Client: Which surface of the target does this nanobody cover?

Consultant: It lies along a strand and the flanking helices of the RCK N-terminal domain of TrkA, a potassium uptake protein from Haemophilus influenzae. The patch has a hydrophobic middle and a polar rim that is acidic on one side.

Client: Here is the target: YKRVMIVGGGNVAFGVAKRLENSCTVKLIERDSNRAQALAEKLPKTLVFNGDASDQNLLFEEHIESVDVFLSLSSDDEANIMSALLAKRLGAKKAMVLIQRIAYINLIQGGTIDIAV

And here is the starting nanobody: DVQLVESGGGLVQPGGSLRLSCAASGFTFSNYAMGWFRQAPGKEREFIGAIDRSGDKTYYAISERGRFTISRDNSKNTLYLQMNSLRPEDTAVYYCAASRGLYVQMPREEYVRYWGQGTLVTVSS

Predicted structure:
């Protein structure tokens, strides 16, 4: 996989971006402007955007239709699920979500998006 | 439709000054970091500097220290480049650039979302 889009700026999102940024084209979307600035300073090869994963204009501008893997890695299970479903609808090849609640894992397992741990 | 249109280029003598403008349309200008690049014939495109979306912070390439000033007017959707003490080596096509990202990442061309057509600046005696 060459093109990765990540949603969220917490420890999981940072760790994934840090690991991938040397081998993939990594774009990261973070809602909070201060956190986005901090991430950009710590992730020299990752393209960091201050915005919202529900902003379809931002997603199209950054070529969501050409994204190989979309990763919803925020702390909000519902937002992660919704943004991953939107990403798939807009043409991302694969979408994965971080889910902490077991009930949501059973609900979405086997669907159009995959569960990340 | 998104457009970035540079203007103000032309012929100027060494030691002179020139002010470039970039008129933006088709997007919410105040949501974008803006920057300037230039390309001399036969050379790679070179980063000059960038300005954050509010206009409060600027970031310049080390080589352009003190001669060039970037500003913006969000009420007019316009980016500016003031160039002073011009030298023949400043001869290039000057490009306006826009990104939804952070201004400090603008030196990376893959970060730029929209490019202008460019305006030619020639510095010659």
């Amino acid at each position: 996989y060459k093109r990765v889009m990540i949603v969220g700026g917490g420890n999981v999102a940072f760790g994934v971006a840090k690991r991938l940024e040397n081998s993939c084209t990594v774009k990261l979307i973070e809602r909070d402007s201060n956190r986005a600035q901090a991430l950009a300073e710590k992730l020299p090869k990752t393209l960091v955007f201050n915005g919202d994963a529900s902003d379809q204009n931002l997603l199209f501008e950054e070529h969501i239709e050409s994204v190989d893997v979309f990763l919803s890695l925020s702390s909000d299970d519902e937002a992660n699920i919704m943004s991953a479903l939107l990403a798939k609808r807009l043409g991302a090849k694969k979408a994965m979500v971080l889910i902490q609640r077991i009930a949501y894992i059973n609900l979405i397992q086997g669907g159009t998006i995959d569960i990340a741990v | 439709d998104v457009q970035l249109v540079e203007s103000g280029g032309g012929l100027v003598q060494p030691g002179g000054s020139l002010r470039l403008s970039c008129a933006a349309s088709g997007f919410t200008f105040s949501n974008y970091a803006m920057g300037w690049f230039r390309q001399a014939p036969g050379k790679e495109r070179e980063f000059i500097g960038a300005i954050d979306r509010s206009g409060d912070k600027t970031y310049y390439a080390i080589s352009e220290r003190g001669r060039f000033t970037i500003s913006r007017d969000n009420s007019k959707n316009t980016l500016y480049l003031q160039m002073n003490s011009l030298r023949p080596e400043d001869t290039a096509v000057y490009y306006c650039a826009a990104s939804r990202g952070l201004y400090v990442q603008m030196p990376r061309e893959e970060y730029v979302r929209y490019w202008g057509q460019g305006t030619l600046v020639t510095v010659s005696s």

Numbering runs sequentially along each chain, with no antibody scheme. How do the two meet?

Consultant: Mostly through CDR3. Binder L102, Q105, R108, E110 and Y111 gather around the target stretch from P44 to F49. On the acidic side, binder R100 pairs with target D55, while Y32, R113 and Y114 reach target E61. In CDR2, R53 hydrogen bonds to target N50. All structures and outcomes here are computed, and none has been checked by experiment. Each mutant is compared with the parent, meaning the best design up to that point.

Client: What does G101P in CDR3 do?

Consultant: It is expected to reduce affinity sharply. The glycine only grazes target V48 and F49, and with proline the nanobody cannot be placed reliably. Proline restricts the backbone and lacks an amide hydrogen, which may not suit this loop.

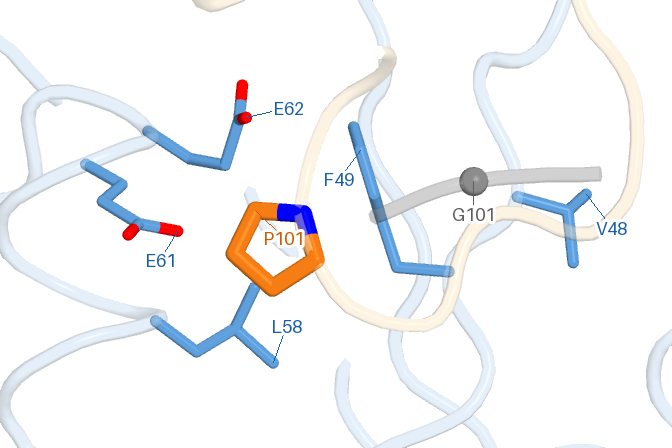
G101P laid onto the parent's pose near target V48 and F49, with the old residue gray, the new one orange and target residues blue. In every panel, a dashed line is a polar contact in that particular model; only those that persist from model to model count as bonds in the text.

Client: And Q105W, further along that loop?

Consultant: A large loss of affinity is predicted. The glutamine rests against target A40 and hydrogen bonds to the backbone of T46 and V48. The mutant has no dependable binding mode, perhaps because the bulky indole fits poorly so near the strand.

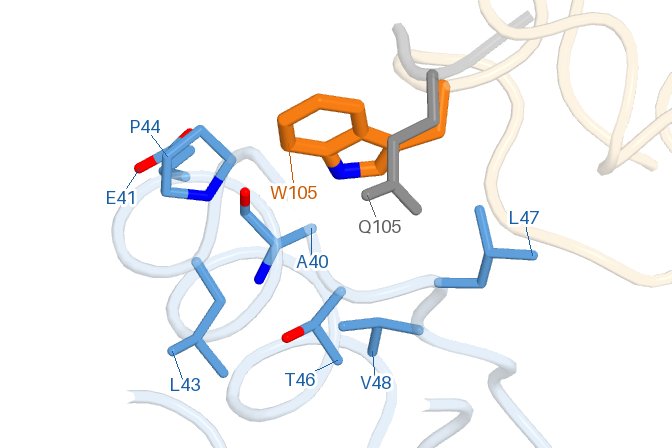
Q105W beside target A40, T46 and V48.

Client: How about L102M, Q105M, R108I and R113Y together?

Consultant: They are expected to reduce affinity greatly. Binder L102 sits against target A36 and V48, while Q105, R108 and R113 all hydrogen bond to the target's backbone. No convincing complex emerges with the replacements. Losing those polar groups may matter, but the changes cannot be judged separately.

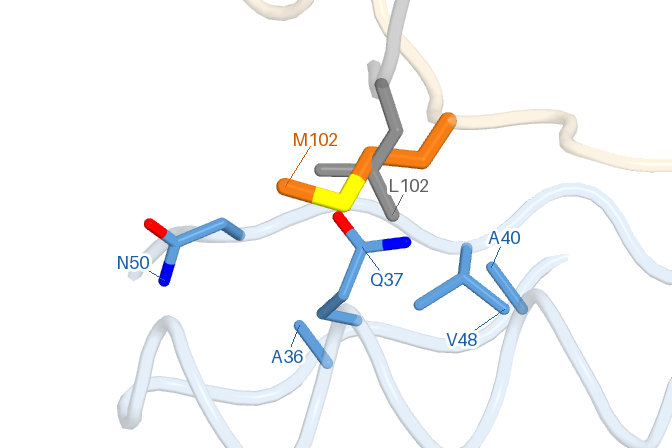
L102M near target A36, Q37 and V48.

Client: What of Y32V in CDR1 with R100Q, G101Y and R113D?

Consultant: Predicted affinity falls steeply, and the nanobody's placement is uncertain. Binder Y32 and R113 normally engage target E61, and R100 forms a salt bridge with target D55. Removing positive charge and adding a carboxylate by this acidic rim is plausibly harmful, though tyrosine at 101 could also crowd the interface.

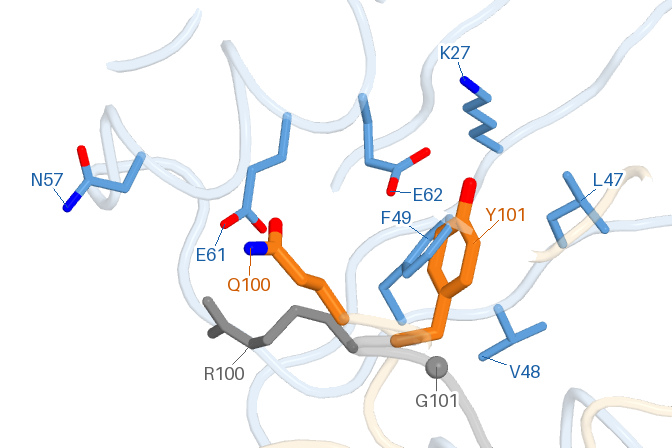
R100Q and G101Y laid onto the parent's pose near target F49, E61 and E62.

Client: What happens with V104H in CDR3?

Consultant: It is expected to enhance affinity greatly, and this mutant becomes the parent. Valine hardly reaches target Q37, whereas histidine lies against it, so the longer reach probably helps. Elsewhere, binder Y32 settles against target E61, although Q105 gives up its hydrogen bonds to the target's backbone.

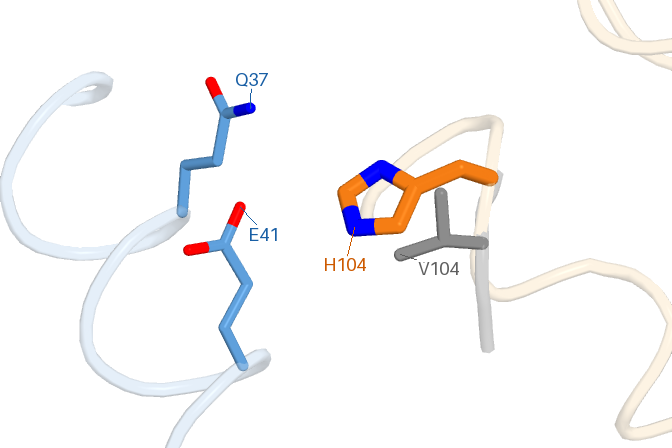
V104H beside target Q37 and E41.

Client: And L102S on that parent?

Consultant: Modelled affinity drops a long way. Here the leucine leans on target Q37, while serine only skims Q37 and V48. The nanobody shifts, with Y32 losing its packing against target E61 and R113 its salt bridge to target E62. In this version of the loop, leucine may help hold the pose.

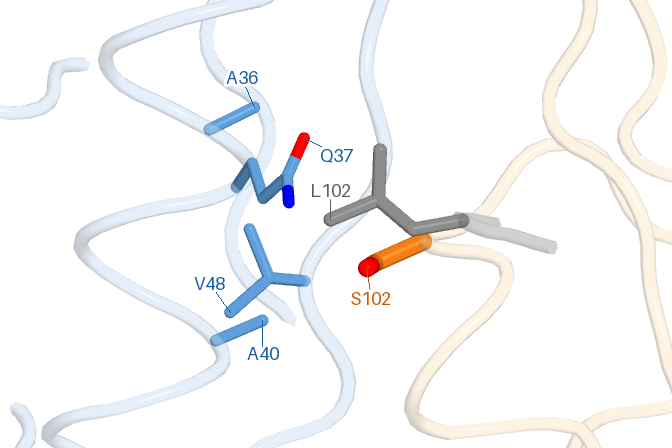
L102S near target Q37 and V48.

Client: How do Y32F, R53S, G101W and Y111F fare, spread over all three CDRs?

Consultant: The set is expected to reduce affinity severely, and it yields no trustworthy complex. In the parent, binder Y32 hydrogen bonds to target E61, and R53 and Y111 to the backbone of the target strand. The changes strip or shorten those polar groups and put a large ring where glycine sits. Either could be responsible.

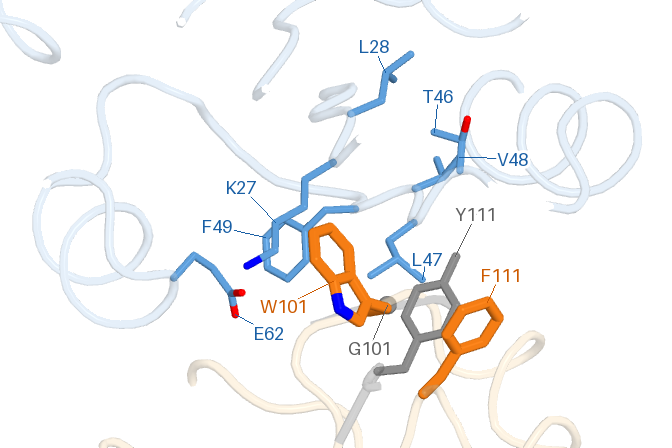
G101W and Y111F near target T46, L47, V48 and F49.

Client: What about G101L, L102S, H104I and P107G, all in CDR3?

Consultant: Together they are expected to enhance affinity, and all four carry forward. Binder L101 covers target L47 and F49, a natural hydrophobic match. S102 makes a backbone-to-backbone hydrogen bond with target V48, and I104 lies across target Q37, A40 and E41. Position 107 has no lasting contact before or after.

Binder K57 also gains hydrogen bonds to target N34 and Q37, and Y103 to Q37, while binder Y32, E110 and Y111 lose some contact. L102S is unfavorable alone, so its effect may depend on its neighbors, or their gains may outweigh it.

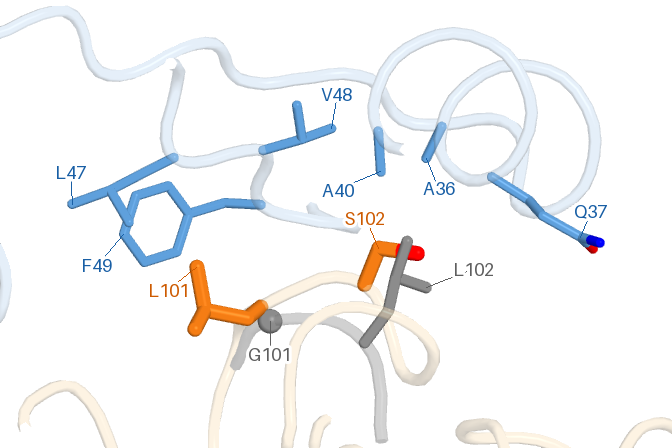
L102S and G101L along target L47, V48 and F49.

Client: What does V112L, late in CDR3, do?

Consultant: Predicted affinity rises, making this the new parent. Neither valine nor leucine keeps in touch with the target, so direct contacts do not explain it. Binder Y32 and Y114 gain packing against target E61, which suggests an indirect effect on how the loops sit.

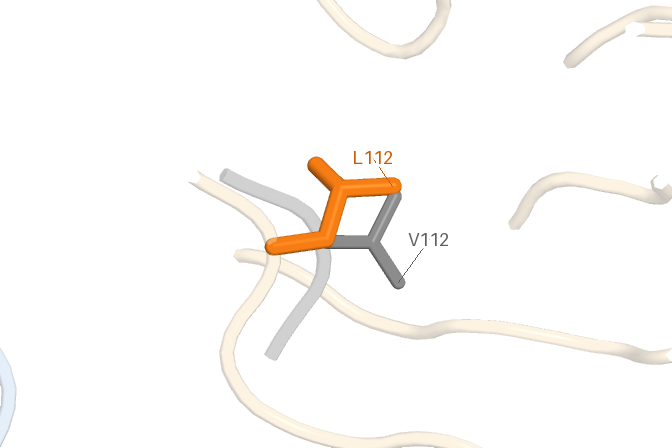
V112L, with no target residue close enough to be drawn.

Client: And R53N in CDR2?

Consultant: Affinity is expected to stay about level, so the parent is kept. Arginine hydrogen bonds to target S33 and N50 and lies against N50, while asparagine just brushes N50. Those bonds apparently add little, perhaps because water competes for them.

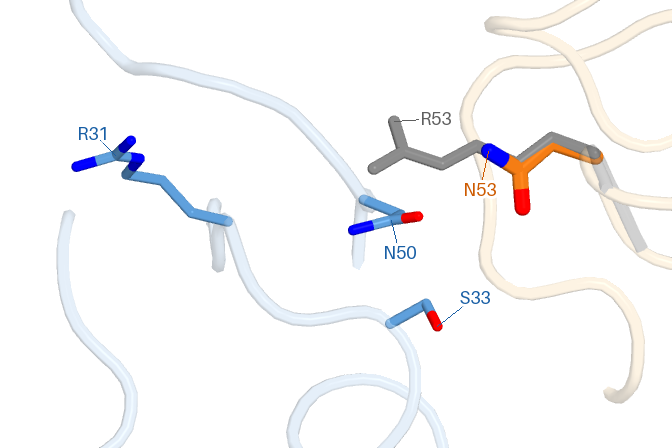
R53N near target S33 and N50.

Client: What about R53F?

Consultant: It makes no appreciable difference to predicted affinity, and arginine stays. The ring rests against target S33 and N50, exchanging hydrogen bonds for packing with no net benefit.

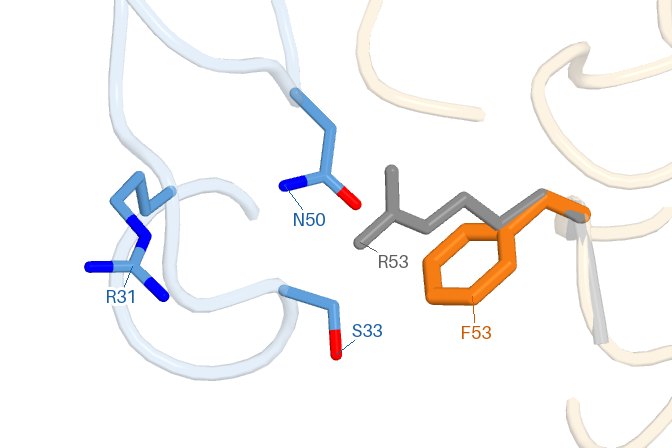
R53F near target S33 and N50.

Client: How does a mutant with L101V, S102G, Y111F and R113S do?

Consultant: It is expected to reduce affinity heavily, with no reliable placement on the target. In the parent, L101 and Y111 cover target L47, S102 pairs with the backbone of target V48, and R113 forms a salt bridge with target E62. A shorter side chain at 101, a looser backbone at 102 and the lost charge could each contribute.

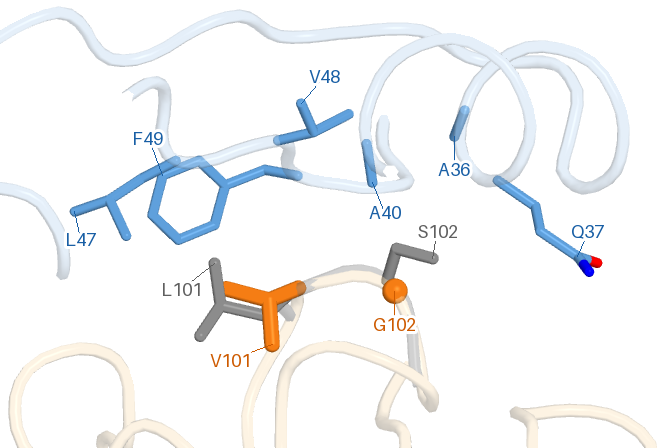
L101V and S102G laid onto the parent's pose near target L47, V48 and F49.

Client: Suppose R53W is combined with L101G, S102L and I104V, which restore three starting residues?

Consultant: Much weaker binding is predicted. Binder W53 meets target N50, and L102 contacts target Q37, V48 and N50, but G101 and V104 scarcely reach the surface. The backbone bonds from binder 100 and 102 to the strand disappear, as do the hydrogen bonds from K57 and Y103 to target Q37. The leucine's new packing does not seem to compensate.

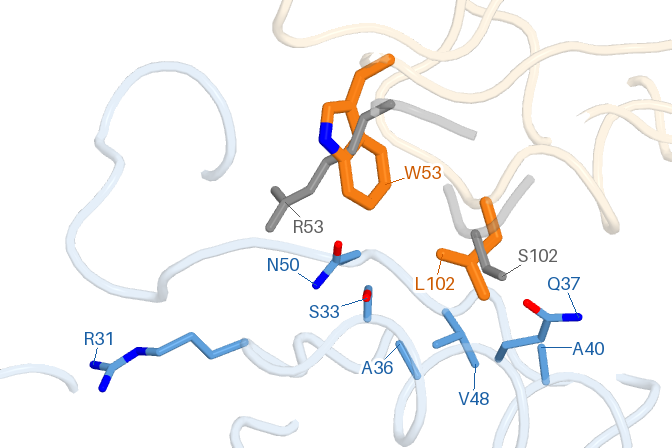
S102L and R53W near target Q37, V48 and N50.

Client: And L101G by itself?

Consultant: That alone is expected to reduce affinity greatly, which isolates the leucine's value in this parent. Its packing against target L47 and F49 gives way to a faint touch on V48 and F49. Binder Y103 and I104 also lose packing with target Q37, and K57 its bond to target N34, although R113 gains contact with target E62. L101 probably anchors the loop for its neighbors.

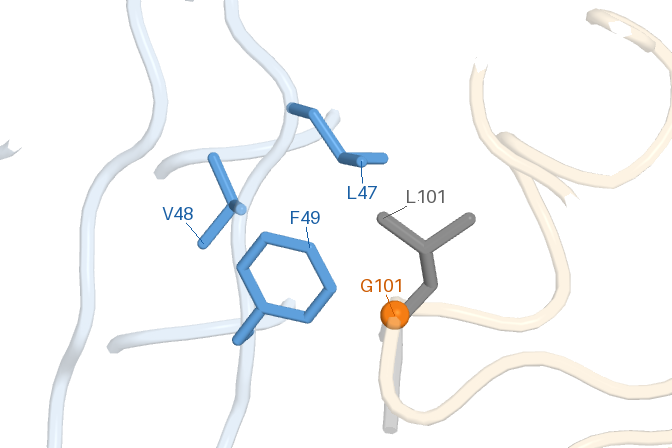
L101G beside target L47, V48 and F49.

Client: What comes of D56S in CDR2?

Consultant: Expected affinity is essentially unchanged, and the change is not kept. Neither residue makes a persistent contact with the target, so the charge here seems to matter little.

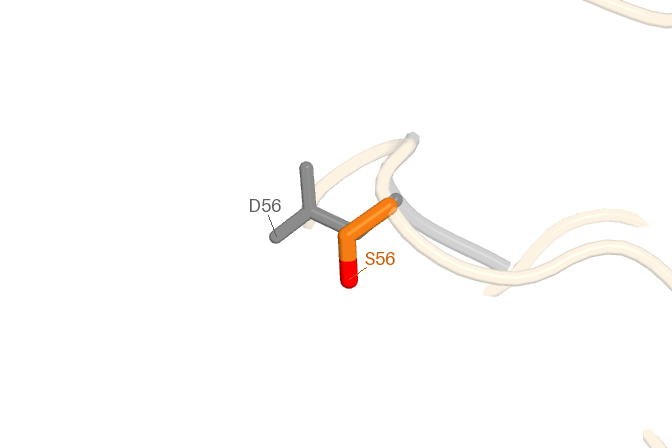
D56S, with no target residue near enough to show.

Client: And Y114K, at the end of CDR3?

Consultant: It is predicted to bind about as well as the parent, which stays. Tyrosine hydrogen bonds to target E61 and lies against it, while lysine forms a salt bridge with it. The two ways of engaging this glutamate look roughly equivalent.

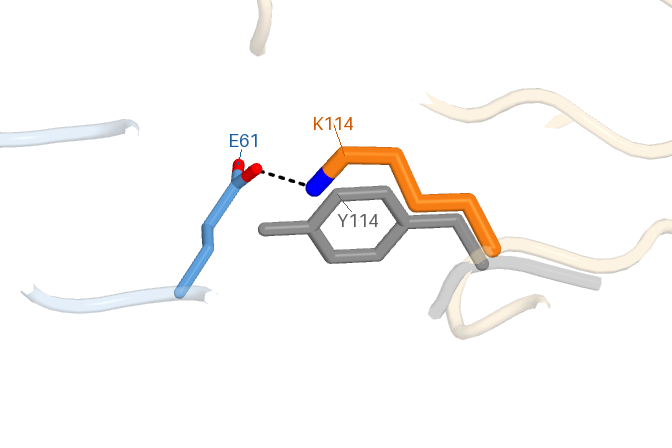
Y114K beside target E61.

Client: What does R53V do?

Consultant: Predicted affinity hardly moves, so arginine remains. Valine cannot make the side-chain hydrogen bonds to target S33 and N50 and only grazes them. Taken with asparagine and phenylalanine, this suggests a tolerant position.

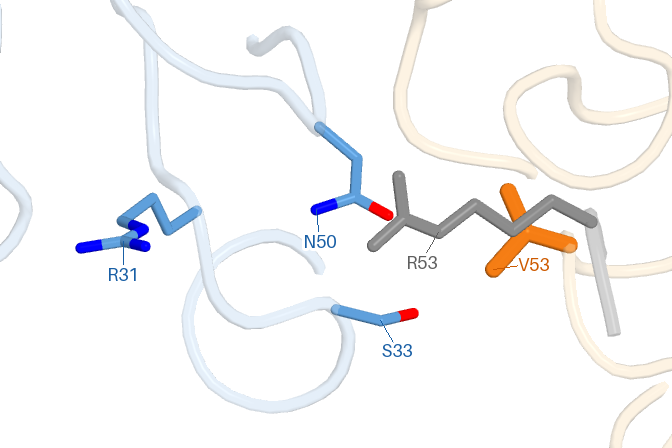
R53V near target S33 and N50.

Client: And R108M in CDR3?

Consultant: This change is expected to reduce affinity sharply. Arginine hydrogen bonds to the backbone of target P44, whereas methionine has no side-chain donor and finds no stable contact. The nanobody moves, losing the packing of R53 against target N50 and the bonds from K57 to target N34 and Y103 to target Q37. R108 may therefore fix the orientation of the whole binder.

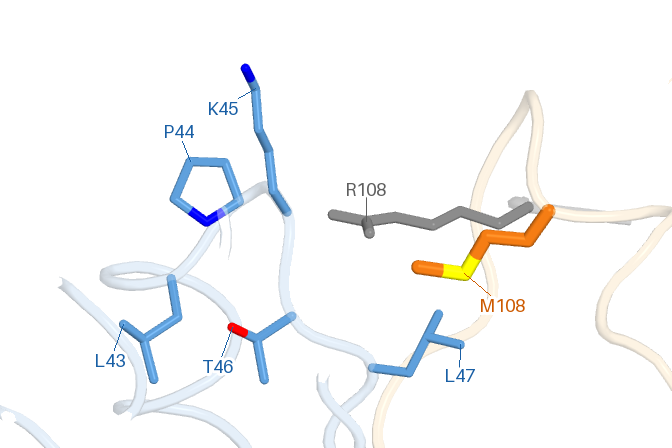
R108M near target P44, K45 and T46.

Client: Which design comes out best overall?

Consultant: The one carrying G101L, L102S, V104I, P107G and V112L relative to the start. It has a confidently modelled interface and far higher predicted affinity than the starting nanobody. Its sequence is: DVQLVESGGGLVQPGGSLRLSCAASGFTFSNYAMGWFRQAPGKEREFIGAIDRSGDKTYYAISERGRFTISRDNSKNTLYLQMNSLRPEDTAVYYCAASRLSYIQMGREEYLRYWGQGTLVTVSS

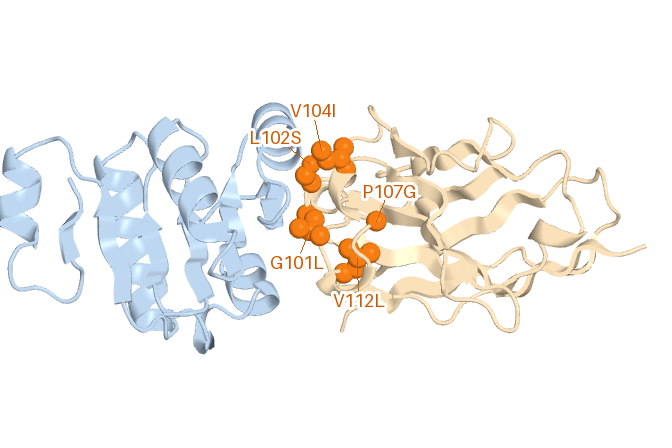
The whole final complex, with the target pale blue, the binder pale orange and side chains that differ from the start as orange spheres.

Client: So what does this target want from a binder?

Consultant: The predictions favor a CDR3 that pairs with the target strand, backbone to backbone, from binder 100 to target N50 and from binder 102 to target V48. They favor leucine at 101 over target L47 and F49, and arginine at 108 reaching the backbone of target P44; single changes support both. Position 104 seems to want more reach than valine toward target Q37, as histidine or isoleucine provides, and leucine at 112 appears to help indirectly.

Around that core, the favored design has K57 and Y103 bonding to target Q37, Q105 bonding to the target's backbone, and Y111 against target L47. Binder R100 and R113 offer positive charge to target D55 and E62, while Y32 and Y114 engage target E61, with lysine an equal option at 114. Binder 53 and 56 tolerate the single changes tried.

The predictions argue against proline or a return to glycine at 101, tryptophan at 105 and methionine at 108. They also disfavor combinations that remove several polar contacts at once. Serine at 102 is favored only as part of the remodelled loop, so it is best judged together with its neighbors.